# Shaping a nanobody against a Fis-like protein

The target is a putative Fis-like DNA-binding protein from Gammaproteobacteria, possibly a single domain of it.

Target sequence: MGPGPANDEPAAVSSSSGERTETLGQSVTRAVQNYLGAMEEQRVDDLYELVLTQVERPLLECAMRHTGDNQSRAAELLGVSRGTLRARLKKYGML

Starting nanobody: QVQLQESGGGLVQPGGSLRLSCAASGTILSNSFMGWYRQAPGKERELVASISFRGRLKYAESVEGRFTISRDNVKNTLYLQMNSLKPEDTAMYYCRDYPTNSWGQGTQVTVSS

Folding the sequences together gives this model.
Amino acid sequence: MGPGPANDEPAAVSSSSGERTETLGQSVTRAVQNYLGAMEEQRVDDLYELVLTQVERPLLECAMRHTGDNQSRAAELLGVSRGTLRARLKKYGML
Amino acid sequence: QVQLQESGGGLVQPGGSLRLSCAASGTILSNSFMGWYRQAPGKERELVASISFRGRLKYAESVEGRFTISRDNVKNTLYLQMNSLKPEDTAMYYCRDYPTNSWGQGTQVTVSS
């Protein structure tokens, strides 16, 4: 099952490379590990909401940017109602 | 990338007050878990106060009752109100964002007569 050098492949995926295309899950894992590692003797009782907020805000920013700040198109892109999107934008001060 | 910038330090007499500010920008997380640390010359950096994502407060024993941490989630700004200052509070004060493990450059507080 070796990684043949046959050139059907897109590139270089192989591989062994140091440059990383990190999956979304891997990014979340790294962020959580960094947060927990920084918490020394602090009590942590907010991990779930913290993580959801850290992911949701940039998701909304990207959707709005992609659609030229068109809320209806961003809501469609995100698969939510416009009302839901507006409530989330308000939550993050993006209105 | 969160960028943190402290301000509000200065020279003050014992018994005086100062209010430090830490503006957070870049990839901003409102009501983040943040803290204030200080480092006096020749000493290790130590926690002064922190505020959790849900608003839980923690203070070093040496400052409890005199310092108050707070934040403005709309402005993404962390504050440290320092009252009844003593010479031993003299230090460089740093803001920290725990989720990104980011530090500001610091603001100097000097308490001397």
């Amino acid at each position: 099952m070796g990684p043949g050098p046959a050139n059907d492949e897109p590139a270089a995926v192989s591989s062994s490379s140091g440059e990383r295309t990190e999956t979304l899950g891997q990014s979340v894992t790294r962020a959580v590990q960094n947060y927990l590692g920084a918490m020394e003797e602090q009590r942590v009782d907010d991990l779930y909401e913290l993580v959801l907020t850290q992911v949701e805000r940039p998701l909304l920013e990207c959707a709005m940017r992609h659609t030229g700040d068109n809320q209806s198109r961003a809501a469609e892109l995100l698969g939510v109602s416009r009302g839901t999107l507006r409530a989330r934008l308000k939550k993050y001060g993006m209105l | 990338q969160v960028q943190l910038q402290e301000s509000g330090g200065g020279l003050v007499q014992p018994g005086g007050s100062l209010r430090l500010s830490c503006a957070a920008s870049g990839t901003i997380l409102s009501n983040s878990f943040m803290g204030w640390y200080r480092q006096a010359p020749g000493k290790e950096r130590e926690l002064v106060a922190s505020i959790s994502f849900r608003g839980r407060l923690k203070y070093a024993e040496s400052v409890e009752g005199r310092f108050t941490i707070s934040r403005d989630n709309v402005k993404n700004t962390l504050y440290l109100q320092m009252n009844s200052l003593k010479p031993e509070d003299t230090a460089m004060y740093y803001c920290r964002d725990y989720p990104t493990n980011s530090w500001g450059q610091g603001t100097q507080v000097t308490v001397s007569s």

The target's site combines helical residues (A31, N34, Y35, A38, M39, E49, L50, T53, Q54, R57, E61 and Y92) with loop residues (Q42, R43, D45 and D46). Numbering is sequential along each chain, with no antibody scheme applied.

All structures and effects on binding here are computed, so they are plausible estimates rather than measurements. Each mutant is made from the baseline, the best design up to that point, and compared with it.

## I to Y at position 28, K to N at position 58

What follows from a tyrosine in CDR1 and an asparagine in CDR2? The mutant is predicted to bind better and becomes the baseline.

Where I28 only grazes target R57, Y28 rests against it and hydrogen-bonds to target E61, plausibly thanks to its longer reach and hydroxyl. Position 58 remains peripheral, while binder L47 and R96 gain contacts and F33 loses one. Neither mutation is tested alone.

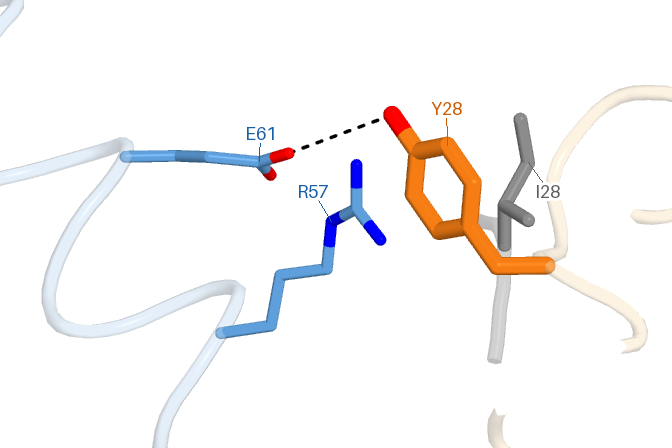
I to Y at position 28, with the old side chain gray, the new one orange, and target R57 and E61 blue. Each close-up shows one of several predicted models, with close polar atoms joined by dashes; the text goes by what most predictions agree on, which may be fewer bonds.

## Y to I at position 28, R to K at position 56

How does restoring isoleucine fare alongside a swap of positive side chains? Predicted binding is far weaker.

In the baseline, R56 forms a salt bridge with target D45 and a hydrogen bond to the target's R43 backbone. Lysine may not reproduce both, and isoleucine cannot replace Y28's hydrogen bond, but the mutant has no reliable placement to confirm this.

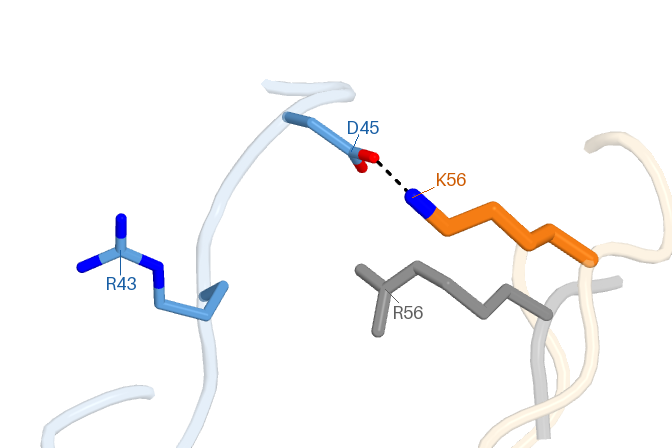
R to K at position 56, beside target R43 and D45.

## Y to D at position 28, N to E at position 101

What do two acidic side chains do here? They are predicted to destabilize the complex severely, leaving its arrangement uncertain.

Aspartate lacks the ring that lies against target R57 and may be repelled by target E61. Binder N101 only brushes target N34 and A38, so its contacts explain little.

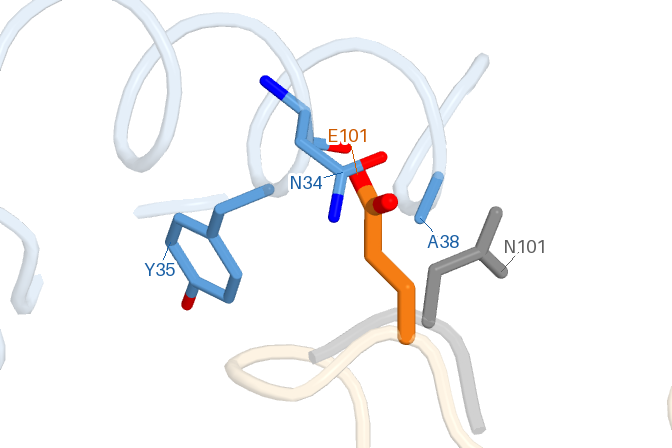
N to E at position 101, overlaid on the baseline pose near target N34, Y35 and A38.

## S to K at position 50, R to K at 54, R to P at 56, P to L at 99

Where do these mutations across CDR2 and CDR3 lead? The result is far inferior by the score, with no dependable binding geometry.

Baseline S50 hydrogen-bonds to target Q42, and P99 sits against target Y35 and L50. Larger replacements might crowd these spots, while proline at 56 cannot form a salt bridge. The individual effects cannot be separated.

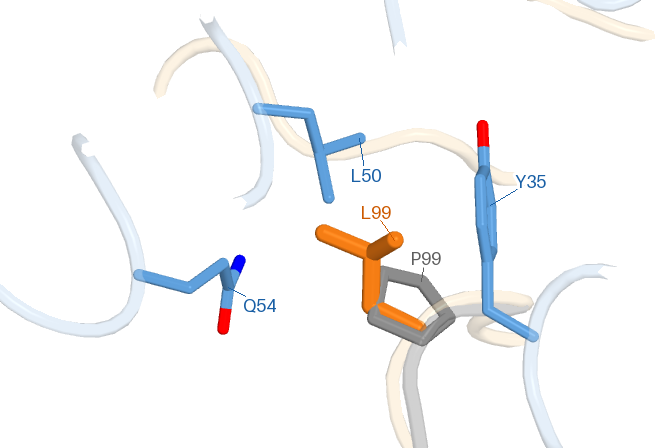
P to L at position 99, overlaid on the baseline pose near target Y35, L50 and Q54.

## S to Q at position 50, Y to F at position 98

What happens when one polar side chain lengthens and a ring loses its hydroxyl? Binding is predicted to diminish sharply.

Binder S50 and Y98 both hydrogen-bond to target Q42. Disturbing both bonds may be costly, or glutamine may simply be too long. The modelled complex is too uncertain to tell.

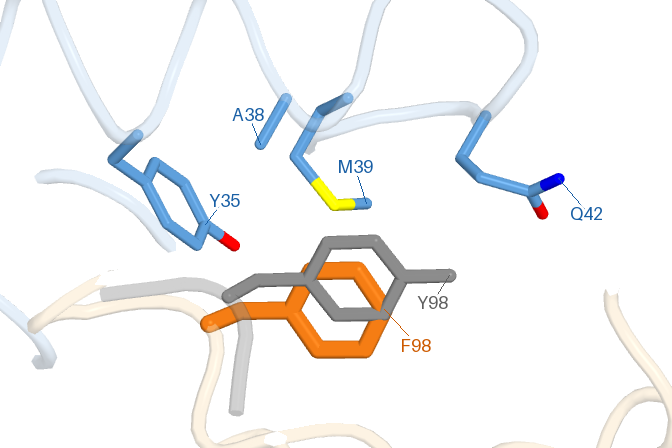
Y to F at position 98, with target Y35, A38, M39 and Q42.

## S to E at position 50, P to M at position 99

How do glutamate and methionine compare with serine and proline? This mutant is predicted to bind much worse and finds no convincing fit.

Glutamate may overshoot the space where serine meets target Q42, and methionine may be too long for proline's place beside target Y35 and L50.

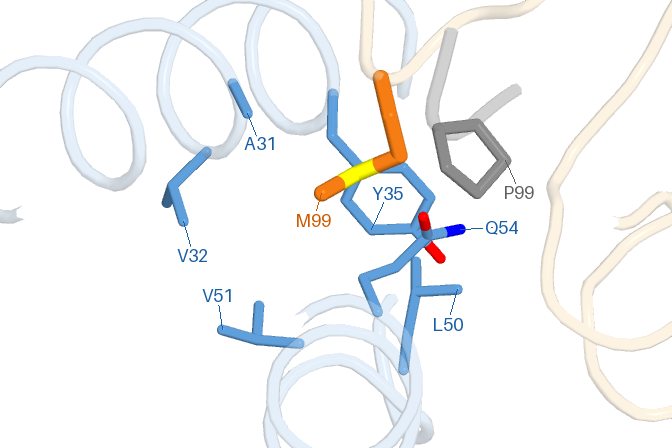
P to M at position 99, among target A31, Y35, L50 and Q54.

## Y to F at position 28, S to K at position 52

What comes of removing a hydroxyl and adding a charge? The pair is predicted to weaken binding greatly.

Phenylalanine cannot keep the hydrogen bond to target E61. Binder S52 lightly touches target D46, so lysine might seem complementary, but its length may not fit. Without a trustworthy structure, both explanations remain tentative.

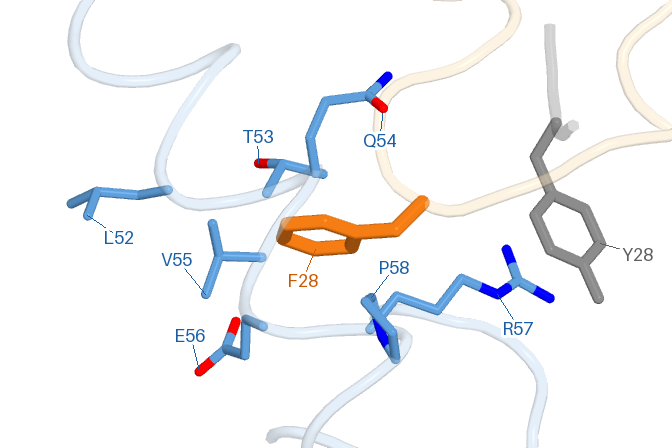
Y to F at position 28, overlaid on the baseline pose along target residues L52 to P58.

## R to E at position 56, Y to G at position 98

How does a charge reversal combine with a glycine? By the score, the mutant is far inferior, and its position on the target is unresolved.

Glutamate would face target D45 with a like charge. Glycine removes the side chain that covers target Y35, A38 and M39 and bonds to Q42.

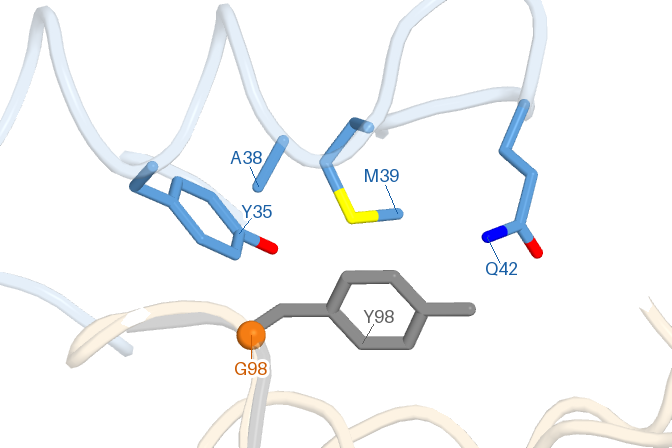
Y to G at position 98, overlaid on the baseline pose near target Y35, A38, M39 and Q42.

## Y to L at position 28, R to I at position 56

What if both positions become aliphatic? Much worse binding is predicted, with no credible docking.

Neither side chain can hydrogen-bond or pair with a charge, so the links to target E61, R43 and D45 are presumably forfeited.

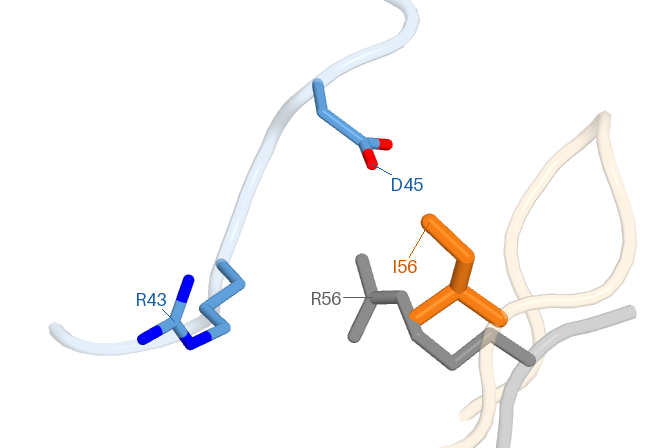
R to I at position 56, beside target R43 and D45.

## F to A at position 33, R to K at 54, P to V at 99, T to S at 100

What is the effect of mutating all three CDRs this way? The combination is predicted to boost binding greatly and becomes the baseline.

V99 keeps proline's contacts with target Y35 and L50 and adds Q54, suggesting that a compact branched side chain fits well. Binder K54 gains a backbone hydrogen bond to target D46. A33 gives up most of phenylalanine's contact with target Y35 and M39, perhaps relieving crowding, and S100 makes no steady contact. The gain belongs to the set.

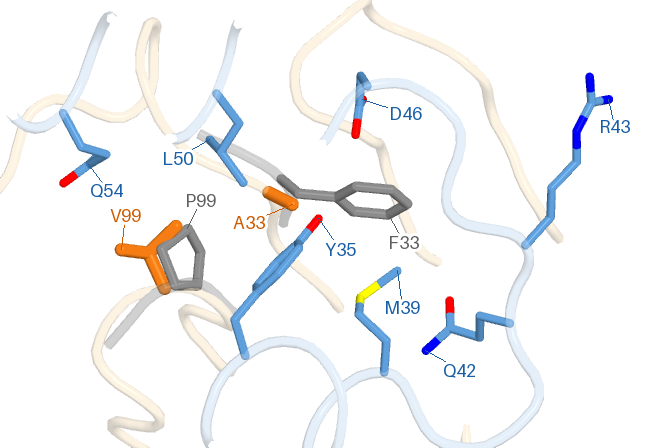
P to V at position 99 and F to A at position 33, with target residues including Y35, M39, L50 and Q54.

## R to I at position 56, N to H at position 101

How does this baseline respond to isoleucine and histidine? The mutations are predicted to destabilize the complex markedly, and no reliable pose emerges.

Binder N101 only skims target A38, so losing R56's bonds to target R43 and D45 is the likelier cause.

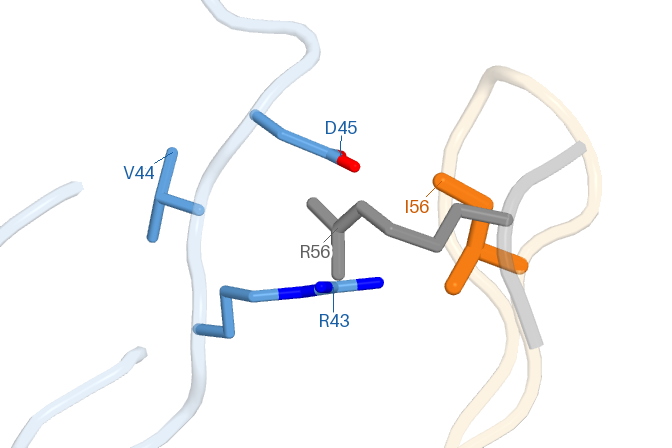
R to I at position 56, with target R43, V44 and D45.

## Y to I at position 28, A to F at position 33

What happens when two starting residues return? The mutant is predicted to bind worse, so the baseline stands.

I28 still meets target R57 but loses the bond to E61. F33 regains packing against target Y35 and M39, while binder K54 loses its backbone hydrogen bond and N58 gains a bond to target Q42. The added contacts apparently do not offset the losses.

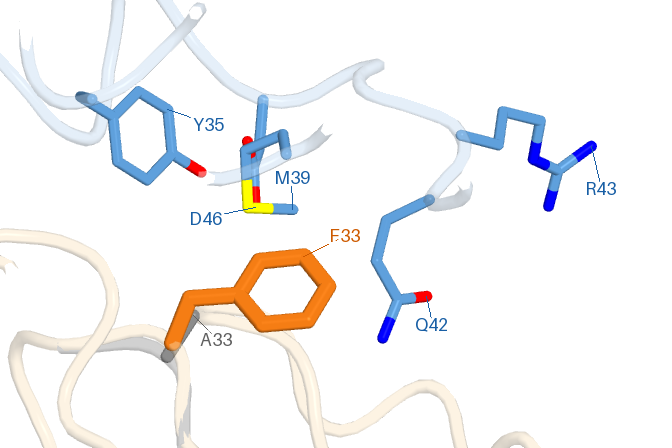
A to F at position 33, with the old binder overlaid on the new pose near target Y35, M39 and Q42.

## S to I at position 52, Y to F at position 98

What results from trading two hydroxyl-bearing residues for nonpolar ones? Together they are predicted to strengthen binding, and both carry forward.

Unlike serine, I52 packs against target M39. F98 loses the hydrogen bond to target Q42 but still covers Y35, A38 and M39, and its backbone bonds to that of target Y35. Better nonpolar packing may outweigh the contacts lost by binder L47, K54 and R96. Since F98 is tolerated here, suspicion for its earlier failure shifts toward glutamine at 50, although the backgrounds differ.

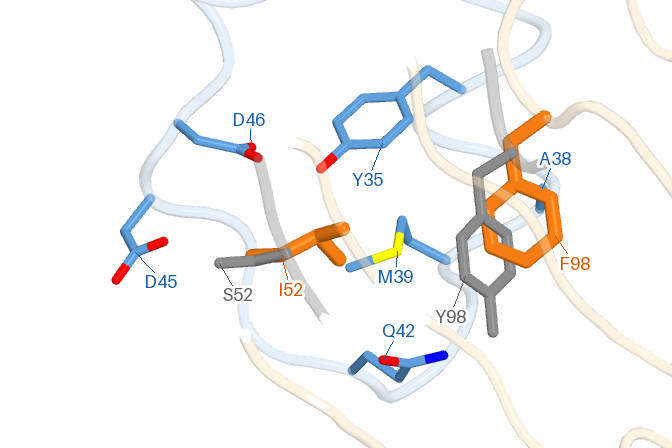
Y to F at position 98 and S to I at position 52, with target residues including Y35, M39, Q42 and D46.

## S to T at position 32, F to M at position 53

How do an extra methyl group and a flexible replacement for a ring fare? This mutant is superior by the score and becomes the baseline.

M53 lies against target E49, L50 and T53, as phenylalanine does, and position 32 stays marginal. These unchanged contacts do not explain the gain.

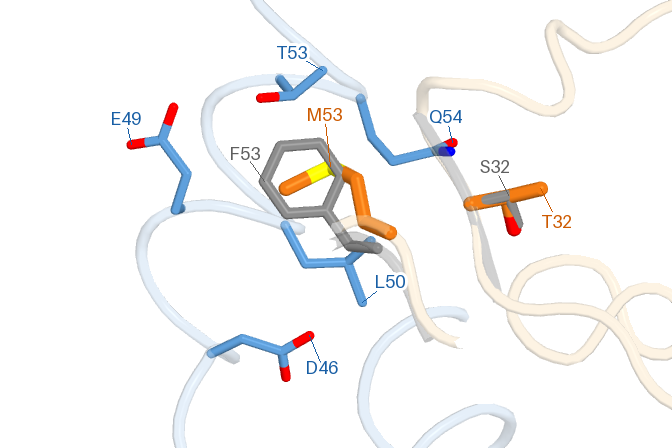
F to M at position 53 and S to T at position 32, near target E49, L50, T53 and Q54.

## F to N at position 98, N to H at position 101

What do asparagine and histidine bring to CDR3? They are predicted to diminish binding substantially.

N98 retains only target A38, losing Y35 and M39. Binder I52 also leaves target M39, and R56 loses its bond to target R43. New hydrogen bonds, including one from H101 to the target's N34 backbone, seem unable to compensate for the missing ring.

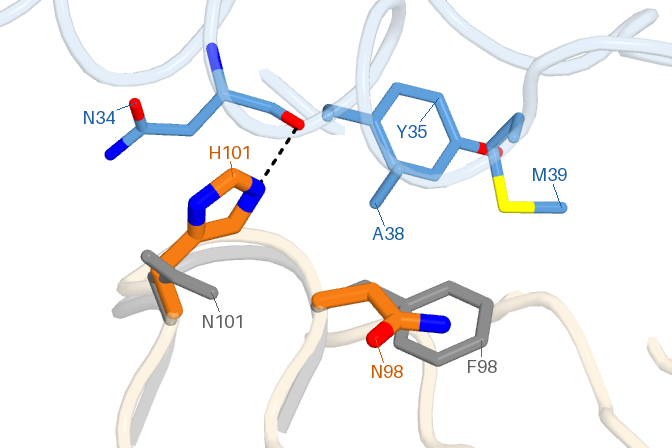
F to N at position 98 and N to H at position 101, with target N34, Y35, A38 and M39.

## R to S at position 96, V to S at position 99

What happens with serine at both positions? Far weaker binding is predicted, with no well-defined complex.

Baseline R96 leans on target A38, and V99 nestles against target A31, L50 and Q54. Small, polar serines probably leave these surfaces poorly covered.

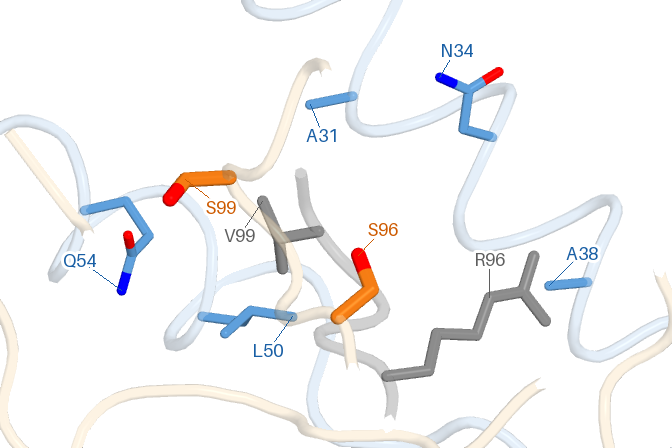
V to S at position 99 and R to S at position 96, near target A31, A38, L50 and Q54.

## What this target wants

The best design is the baseline that gained T32 and M53. It also carries Y28, A33, I52, K54, N58, F98, V99 and S100. Its interface is modelled confidently, and it is predicted to bind far better than the start.

Final sequence: QVQLQESGGGLVQPGGSLRLSCAASGTYLSNTAMGWYRQAPGKERELVASIIMKGRLNYAESVEGRFTISRDNVKNTLYLQMNSLKPEDTAMYYCRDFVSNSWGQGTQVTVSS

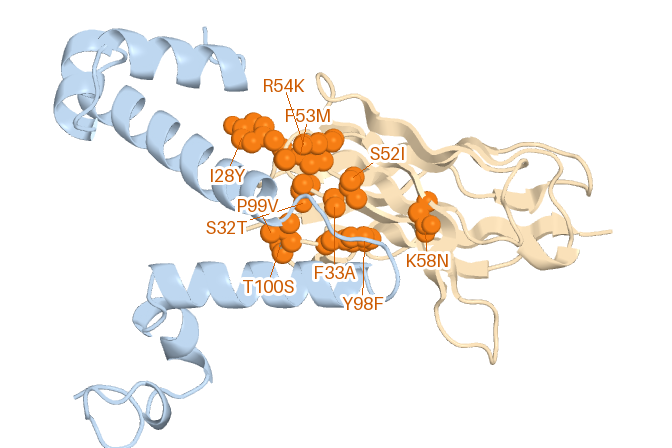
The final complex, with the target pale blue, the binder pale orange and side chains that differ from the start as orange spheres.

The predictions favor a nonpolar center on the binder. This means an aromatic ring at 98 over target Y35, A38 and M39, valine at 99 and methionine at 53 against target L50, and isoleucine at 52 against target M39. Alanine suffices at 33.

Around that center, they favor specific polar links: Y28 to target E61, S50 to target Q42, and R56 to target D45 and the R43 backbone.

They disfavor replacing those three polar residues, removing the ring at 98, or putting a long or polar side chain at 99. Because every mutant combines mutations, each single-position preference remains an inference.